The target was the MmyB-like transcription regulator ligand binding domain-containing protein from Actinomycetes.

Target sequence: MQQTIDAMATVPVFVQDGRLDAIATNPLGRALFSEMLADRPPPINAALFTFLDPRARTFYRDWEANARQIVAILRAEAGRSPHDRRLSDLVGELSTRSDLFRTLWGSRDVRAHQTGVKHLHHPVVGDLDLTFEVMALASAPGLQLLVFSAEPGSSSAQGLQLLASWTATPADATTSAREG

Starting minibinder sequence: MSDEFRRRWRRADWEEKEDIFIALYFELLDNLRKIQKKNGRLSPEEIRILAKELVEAIKEFLNS

Structure prediction before any mutation:
Amino acid sequence: MQQTIDAMATVPVFVQDGRLDAIATNPLGRALFSEMLADRPPPINAALFTFLDPRARTFYRDWEANARQIVAILRAEAGRSPHDRRLSDLVGELSTRSDLFRTLWGSRDVRAHQTGVKHLHHPVVGDLDLTFEVMALASAPGLQLLVFSAEPGSSSAQGLQLLASWTATPADATTSAREG
Amino acid sequence: MSDEFRRRWRRADWEEKEDIFIALYFELLDNLRKIQKKNGRLSPEEIRILAKELVEAIKEFLNS
């Protein structure tokens, strides 16, 4: 029997606010969303990535569905926080720079999903079909925990394990040890 | 994050902040354990480390 591979293959995890700014993530989450997080100063925003970064159209295999979901999420947040200037500024930027966002925003489609499946194409490990869950943090209202997972035994689970093995490089391990 | 909660955090005394931090930590542990049960492969040690890291990141965010 092989030594139990310490398959510390983690689930990708994020904390974000209602405007979809990323607050925190784990190493596997950074690897999964490497194109969104690459070469940008914080705050990293999922709506800006989806609508304005051309790599998002390849990354989200169901790009239009994800774009509509993001608009619905932002409209729901606008309803909850009608005077949030950061949100107004975000919507303004998206509307100015994306005709599609402006069209979808005006359509008044206000449906947001808390769970579902993301059909992704990762630039390194290929296609991943991941269940994602969004959990509001009662102890920090306005923040949400996002968790992605794959069906056990699936090719997506193998893809996540492969991705996790590459994030466990000496550099990642050193960083974790220093912070832990 | 709601502006109301951020203001509450900034005005909270030491004990109130510690209570919020503890509640958040255990809420994160609970949520991560639910995911582990579904189809995750997180170990108990990974869950604790992750919850601590997330709480610290949220704390840094609240203080900015």

Every structure and binding outcome described here was predicted by computation, not measured.

## Candidate 1

The starting binder received E15Q and R41L. Glu15 had no lasting target contact, and the loop residue Arg41 only grazed target Ala9 and Gln161. The modelled interaction got stronger, making this the current lead. Gln15 stayed clear of the target, while Leu41 packed against target Ser149 and Pro152. Leucine probably suited this uncharged patch, although the mutations were not tested separately.

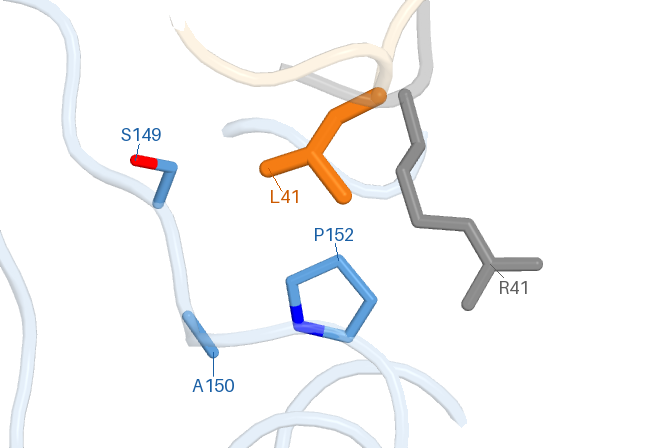
R41L near target Ser149, Ala150 and Pro152, with the old binder overlaid on the new pose (old side chain gray, new orange, target residues blue). Only one of the repeated predictions is pictured each time, with dashes for its possible hydrogen bonds; the text goes by what most predictions agree on, which may be fewer bonds.

## Candidate 2

E56S and I58Y altered helix 3, where Glu56 had no steady contact and Ile58 rested on target Val15. The pair scored far below the current lead and was discarded. Ser56 remained out of contact, and Tyr58 left Val15 for target Ala140 and Leu143. The bulky, polar ring may have fitted this hydrophobic site poorly.

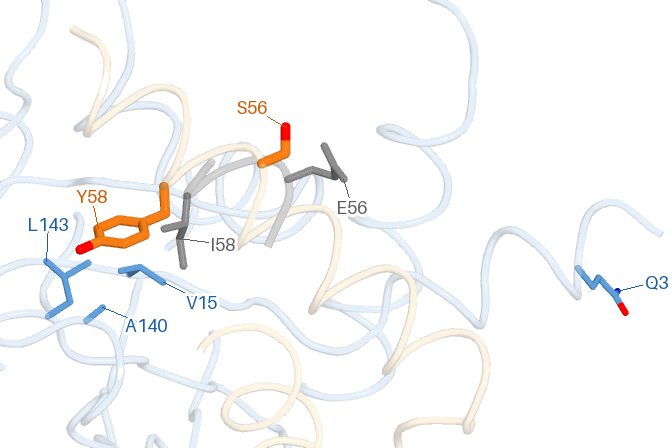
I58Y and E56S with target Gln3, Val15, Ala140 and Leu143.

## Candidate 3

E27V was combined with L54I. Glu27, in helix 2, lay against target Leu137 and Ala138 and hydrogen-bonded to Ser139 and the Ala138–Ser139 backbone; Leu54 touched target Val13. The calculation strongly disfavored the candidate, which was dropped. Ile54 still met Val13, but Val27 retained only Leu137. Valine's side chain cannot accept hydrogen bonds, a likely cause of the decline.

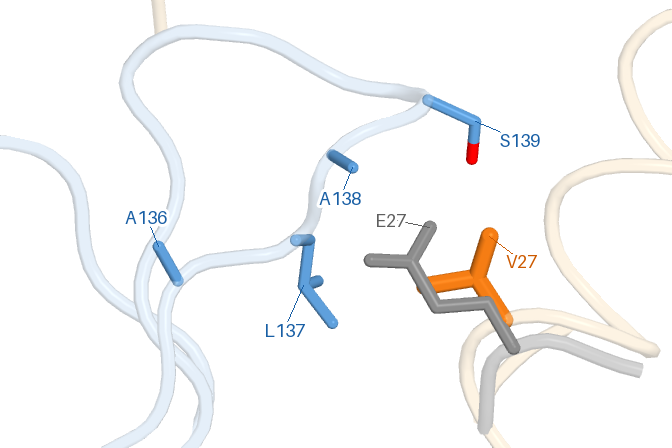
E27V beside target Ala136, Leu137, Ala138 and Ser139.

## Candidate 4

A23Y replaced a helix 2 residue that brushed target Ser139, and L50M a helix 3 residue seated on target Val13 and Asn26. Together they were predicted to impair binding and were not kept. Tyr23 added no packing, and Met50 moved to target Val11. Leaving Val13 may have been costly.

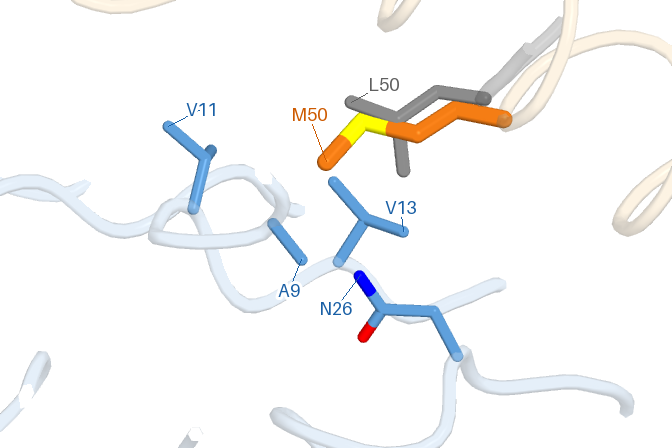
L50M with target Ala9, Val11, Val13 and Asn26.

## Candidate 5

L50R and F61R placed arginines in helix 3, where Leu50 contacted target Val13 and Asn26, and Phe61 target Ile23. The modelled interaction became much weaker, so the current lead stood. Arg50 merely skimmed Asn26, while Arg61 stayed on Ile23. Charged groups were probably ill suited to these largely nonpolar sites.

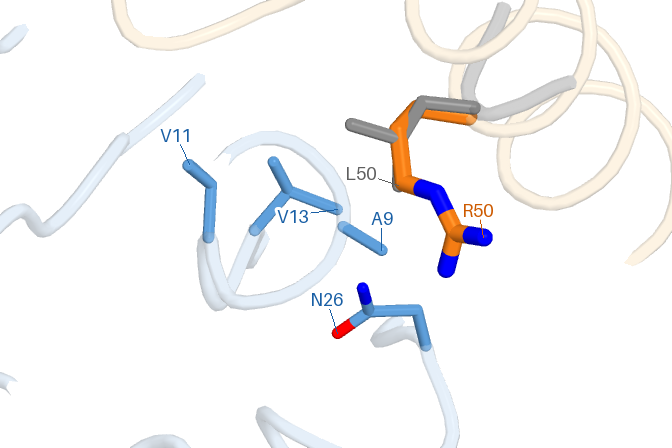
L50R with target Ala9, Val11, Val13 and Asn26.

## Candidate 6

N63D changed a residue at the end of helix 3 that had no persistent target contact. It was predicted to be advantageous and joined the current lead. Asp63 did not engage the target either, so the contacts offered no explanation.

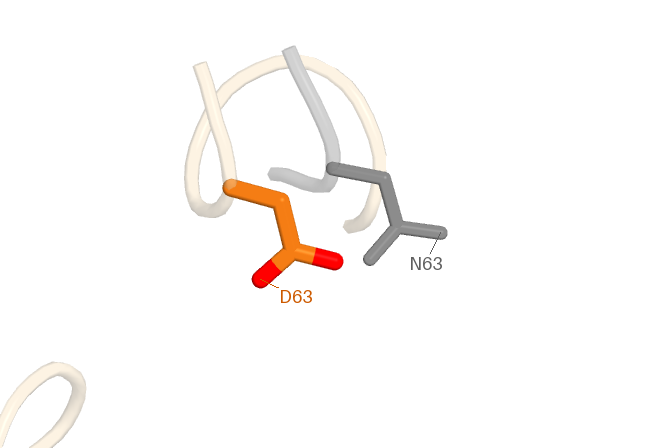
N63D, with no target residue near enough to draw.

## Candidate 7

D3L and E60L replaced Asp3 in helix 1, which lacked a steady partner, and Glu60 in helix 3, which grazed target Gln3. The candidate scored level with the current lead and was not adopted. Leu3 brushed target Asp84 and Leu60 packed on Gln3; these polar partners presumably offered leucine little.

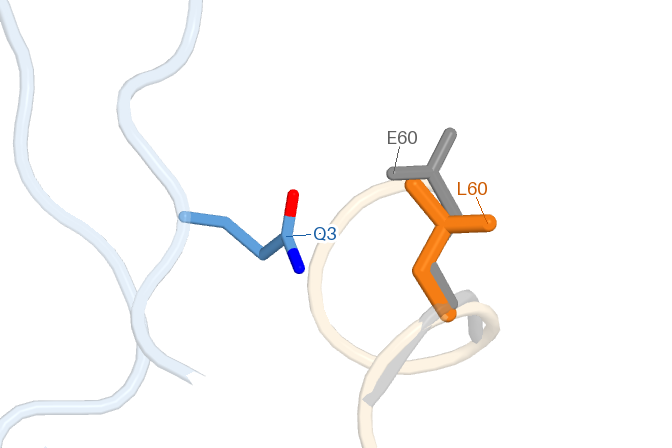
E60L beside target Gln3.

## Candidate 8

F5W enlarged a helix 1 ring resting on target Ala140 and Pro141, while S64Y changed the unengaged final residue. The pair was disfavored by the calculation and set aside. The pose shifted, Trp5 moved to target Ile23 and Leu143, and binder Ile58 lost Leu143; Tyr64 found no steady partner. Tryptophan may have been too large for the original site.

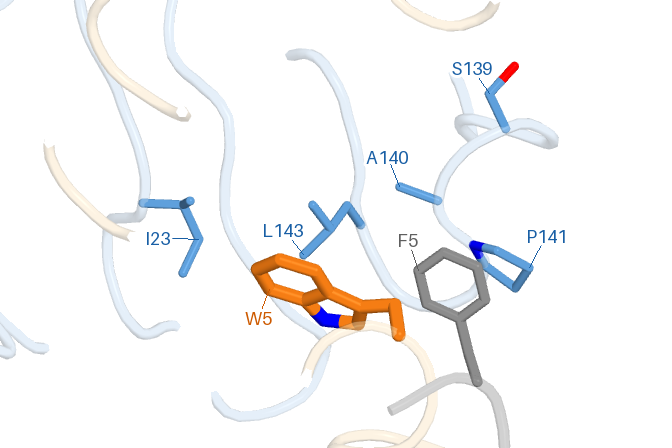
F5W with target Ile23, Ser139, Ala140, Pro141 and Leu143.

## Candidate 9

E27D, K38E and I58F were introduced together. Glu27 hydrogen-bonded to the target's Ala138–Ser139 loop, Lys38 in helix 2 formed a salt bridge with target Glu133, and Ile58 touched target Val15 and Leu143. The combination was predicted to be severely damaging and was abandoned. Asp27 preserved the hydrogen bonds and Phe58 additionally reached target Ile23 and Ala24, but Glu38 faced the like charge of Glu133. Repulsion was a plausible cause, though the shorter acid or larger ring could have contributed.

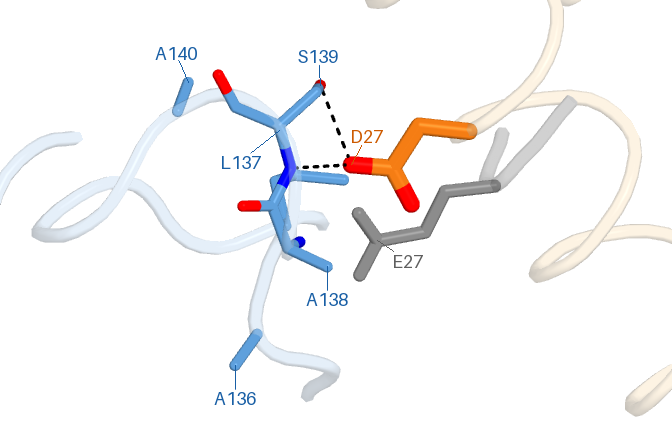
E27D beside target Ala136, Leu137, Ala138, Ser139 and Ala140.

## Candidate 10

M1N was paired with E53Q. Met1 lay on target Leu143; Glu53, in helix 3, packed on target residues 5–7 and hydrogen-bonded to their backbone, close to the like-charged Asp6. Both were predicted to be tolerated, without benefit, and neither was retained. Asn1 and Gln53 made only glancing contacts, while binder Asp3 gained salt bridges with target Arg19 and Arg86. Gains and losses may have cancelled.

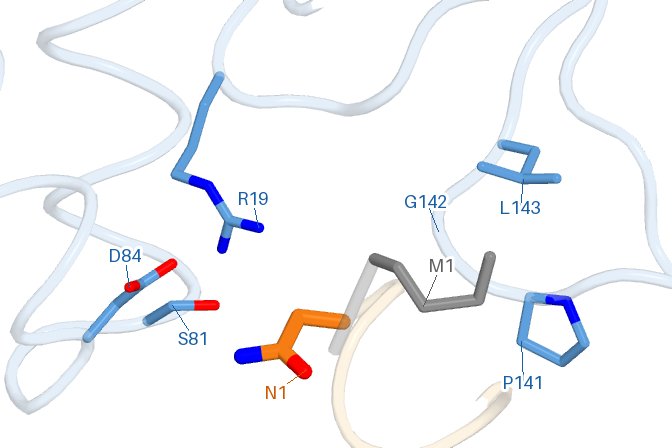
M1N with target Arg19, Ser81, Asp84, Pro141, Gly142 and Leu143.

## Candidate 11

F61W enlarged the helix 3 ring that contacted target Ile23. This mutation was predicted to improve binding and was carried forward. Trp61 spanned both Ile23 and target Leu143, probably covering more hydrophobic surface. Binder Asp3 also gained salt bridges to target Arg19 and Arg86, although these had appeared in candidate 10 without a net benefit.

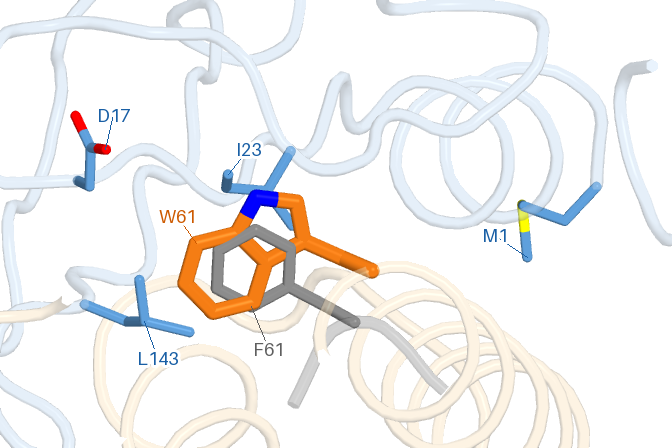
F61W with target Met1, Asp17, Ile23 and Leu143.

## Candidate 12

D3F, R6W and I58Y introduced aromatic rings. Asp3 paired with target Arg19 and Arg86, Arg6 sat near the like-charged Arg86, and Ile58 touched target Val15 and Leu143. The candidate scored far below the current lead and went no further. Neither Phe3 nor Trp6 held a contact, and Tyr58 again left Val15. Lost salt bridges and poorer packing could both have mattered.

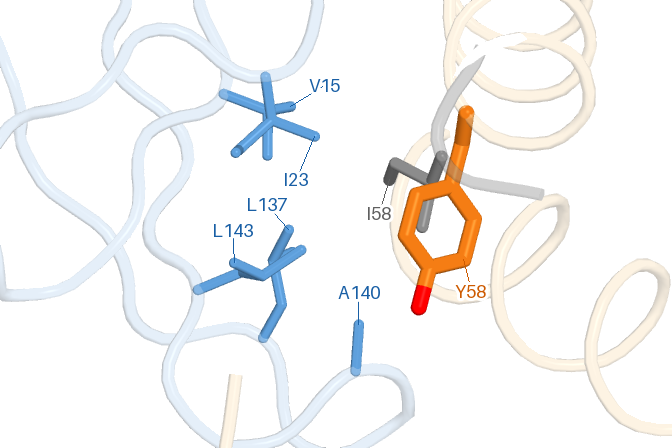
I58Y with target Val15, Ile23, Leu137, Ala140 and Leu143.

## Candidate 13

M1F accompanied E27H. Met1 touched target Gly142 and made a backbone hydrogen bond with target Ser81, while Glu27 bonded to the target's Ala138–Ser139 loop. The modelled interaction got much weaker, and neither mutation was kept. Phe1 moved to target Arg80. His27 retained the bond to Ala138 but lost those to Ser139, suggesting that its ring could not replace the carboxylate.

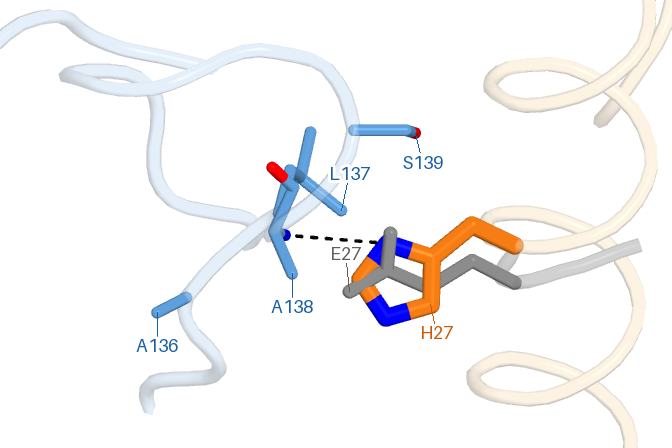
E27H beside target Ala136, Leu137, Ala138 and Ser139.

## Candidate 14

D3E lengthened the acid that paired with target Arg19 and Arg86 near target Asp84. The calculation showed no clear preference, and aspartate stayed. Glu3 maintained the salt bridges and packed against Arg19, so either chain length apparently sufficed.

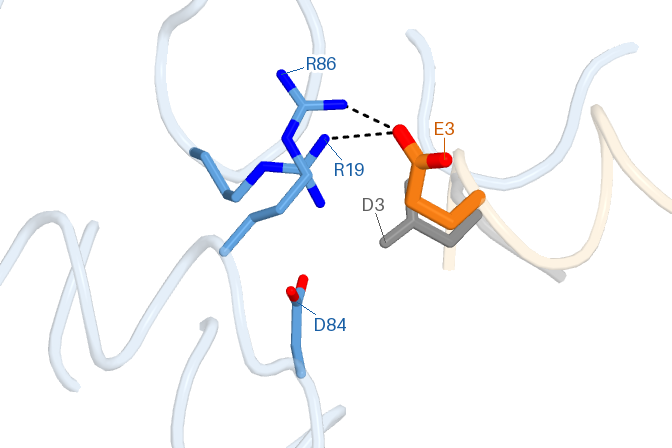
D3E with target Arg19, Asp84 and Arg86.

## Candidate 15

L24I altered a helix 2 residue resting on target Ser139. It was predicted to be tolerated, with no real gain, leaving the current lead unchanged. Ile24 also reached target Ala140, a contact that seemingly added little.

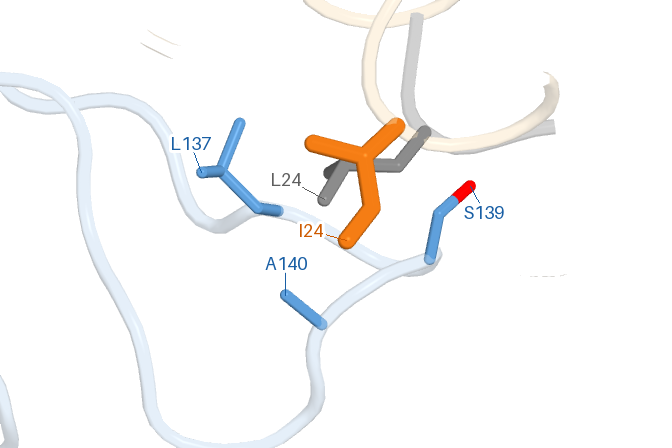
L24I with target Leu137, Ser139 and Ala140.

## Candidate 16

M1S, L24I and L50I were combined. Met1 contacted target Ser81 and Gly142, Leu24 target Ser139, and Leu50 target Val13 and Asn26. The candidate scored above the current lead and replaced it. Ser1 only grazed target Pro141 and Gly142, Ile24 again added Ala140, and Ile50 kept Val13. Binder Leu54 gained target Val15 and Ala24, possibly reflecting a closer seating of helix 3. Because L24I alone had been neutral, the gain probably required M1S, L50I or both.

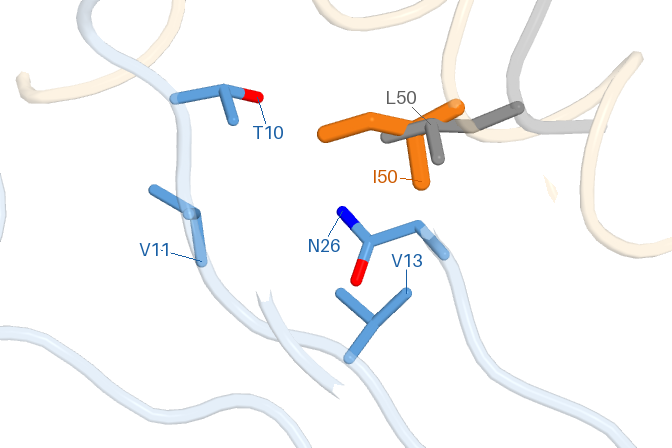
L50I with target Thr10, Val11, Val13 and Asn26.

## Final design and target preferences

Candidate 16 was the best design overall and scored far above the start, with a confidently predicted interface. It carried M1S, E15Q, L24I, R41L, L50I, F61W and N63D.

Final sequence: SSDEFRRRWRRADWQEKEDIFIAIYFELLDNLRKIQKKNGLLSPEEIRIIAKELVEAIKEWLDS

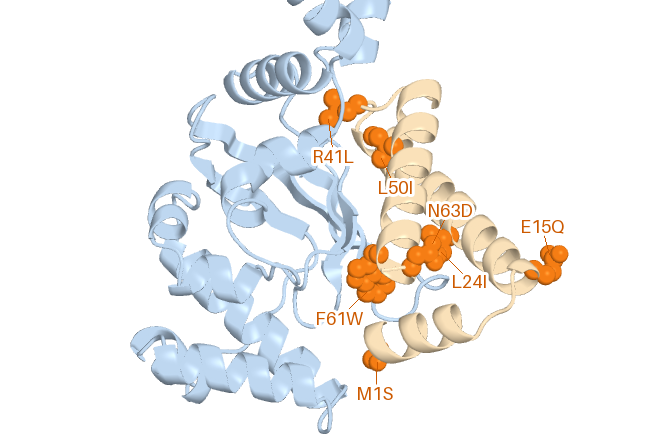
The final complex, with the target pale blue, the binder pale orange and side chains that differ from the start as orange spheres.

The predictions favored a hydrophobic helix 3 face against the target's strands: binder Ile50 on Val13, Leu54 on Val13, Val15 and Ala24, Ile58 on Val15, and Trp61 across Ile23 and Leu143. Binder Leu28 and Ile35 covered target Leu137, Leu145, Met135 and Val147, while Phe5 and Leu41 met target Pro141 and Pro152, respectively. The preferred polar anchors were binder Glu27 at the target's Ala138–Ser139 loop and Lys38 opposite target Glu133. At binder position 3, either acid paired with target Arg19 and Arg86.

The calculations argued against replacing Glu27, reversing the charge at 38, or placing an aromatic ring at 58, methionine at 50, arginine at 50 or 61, or tryptophan at 5. Each was tested only alongside other mutations, so these individual liabilities remained inferences.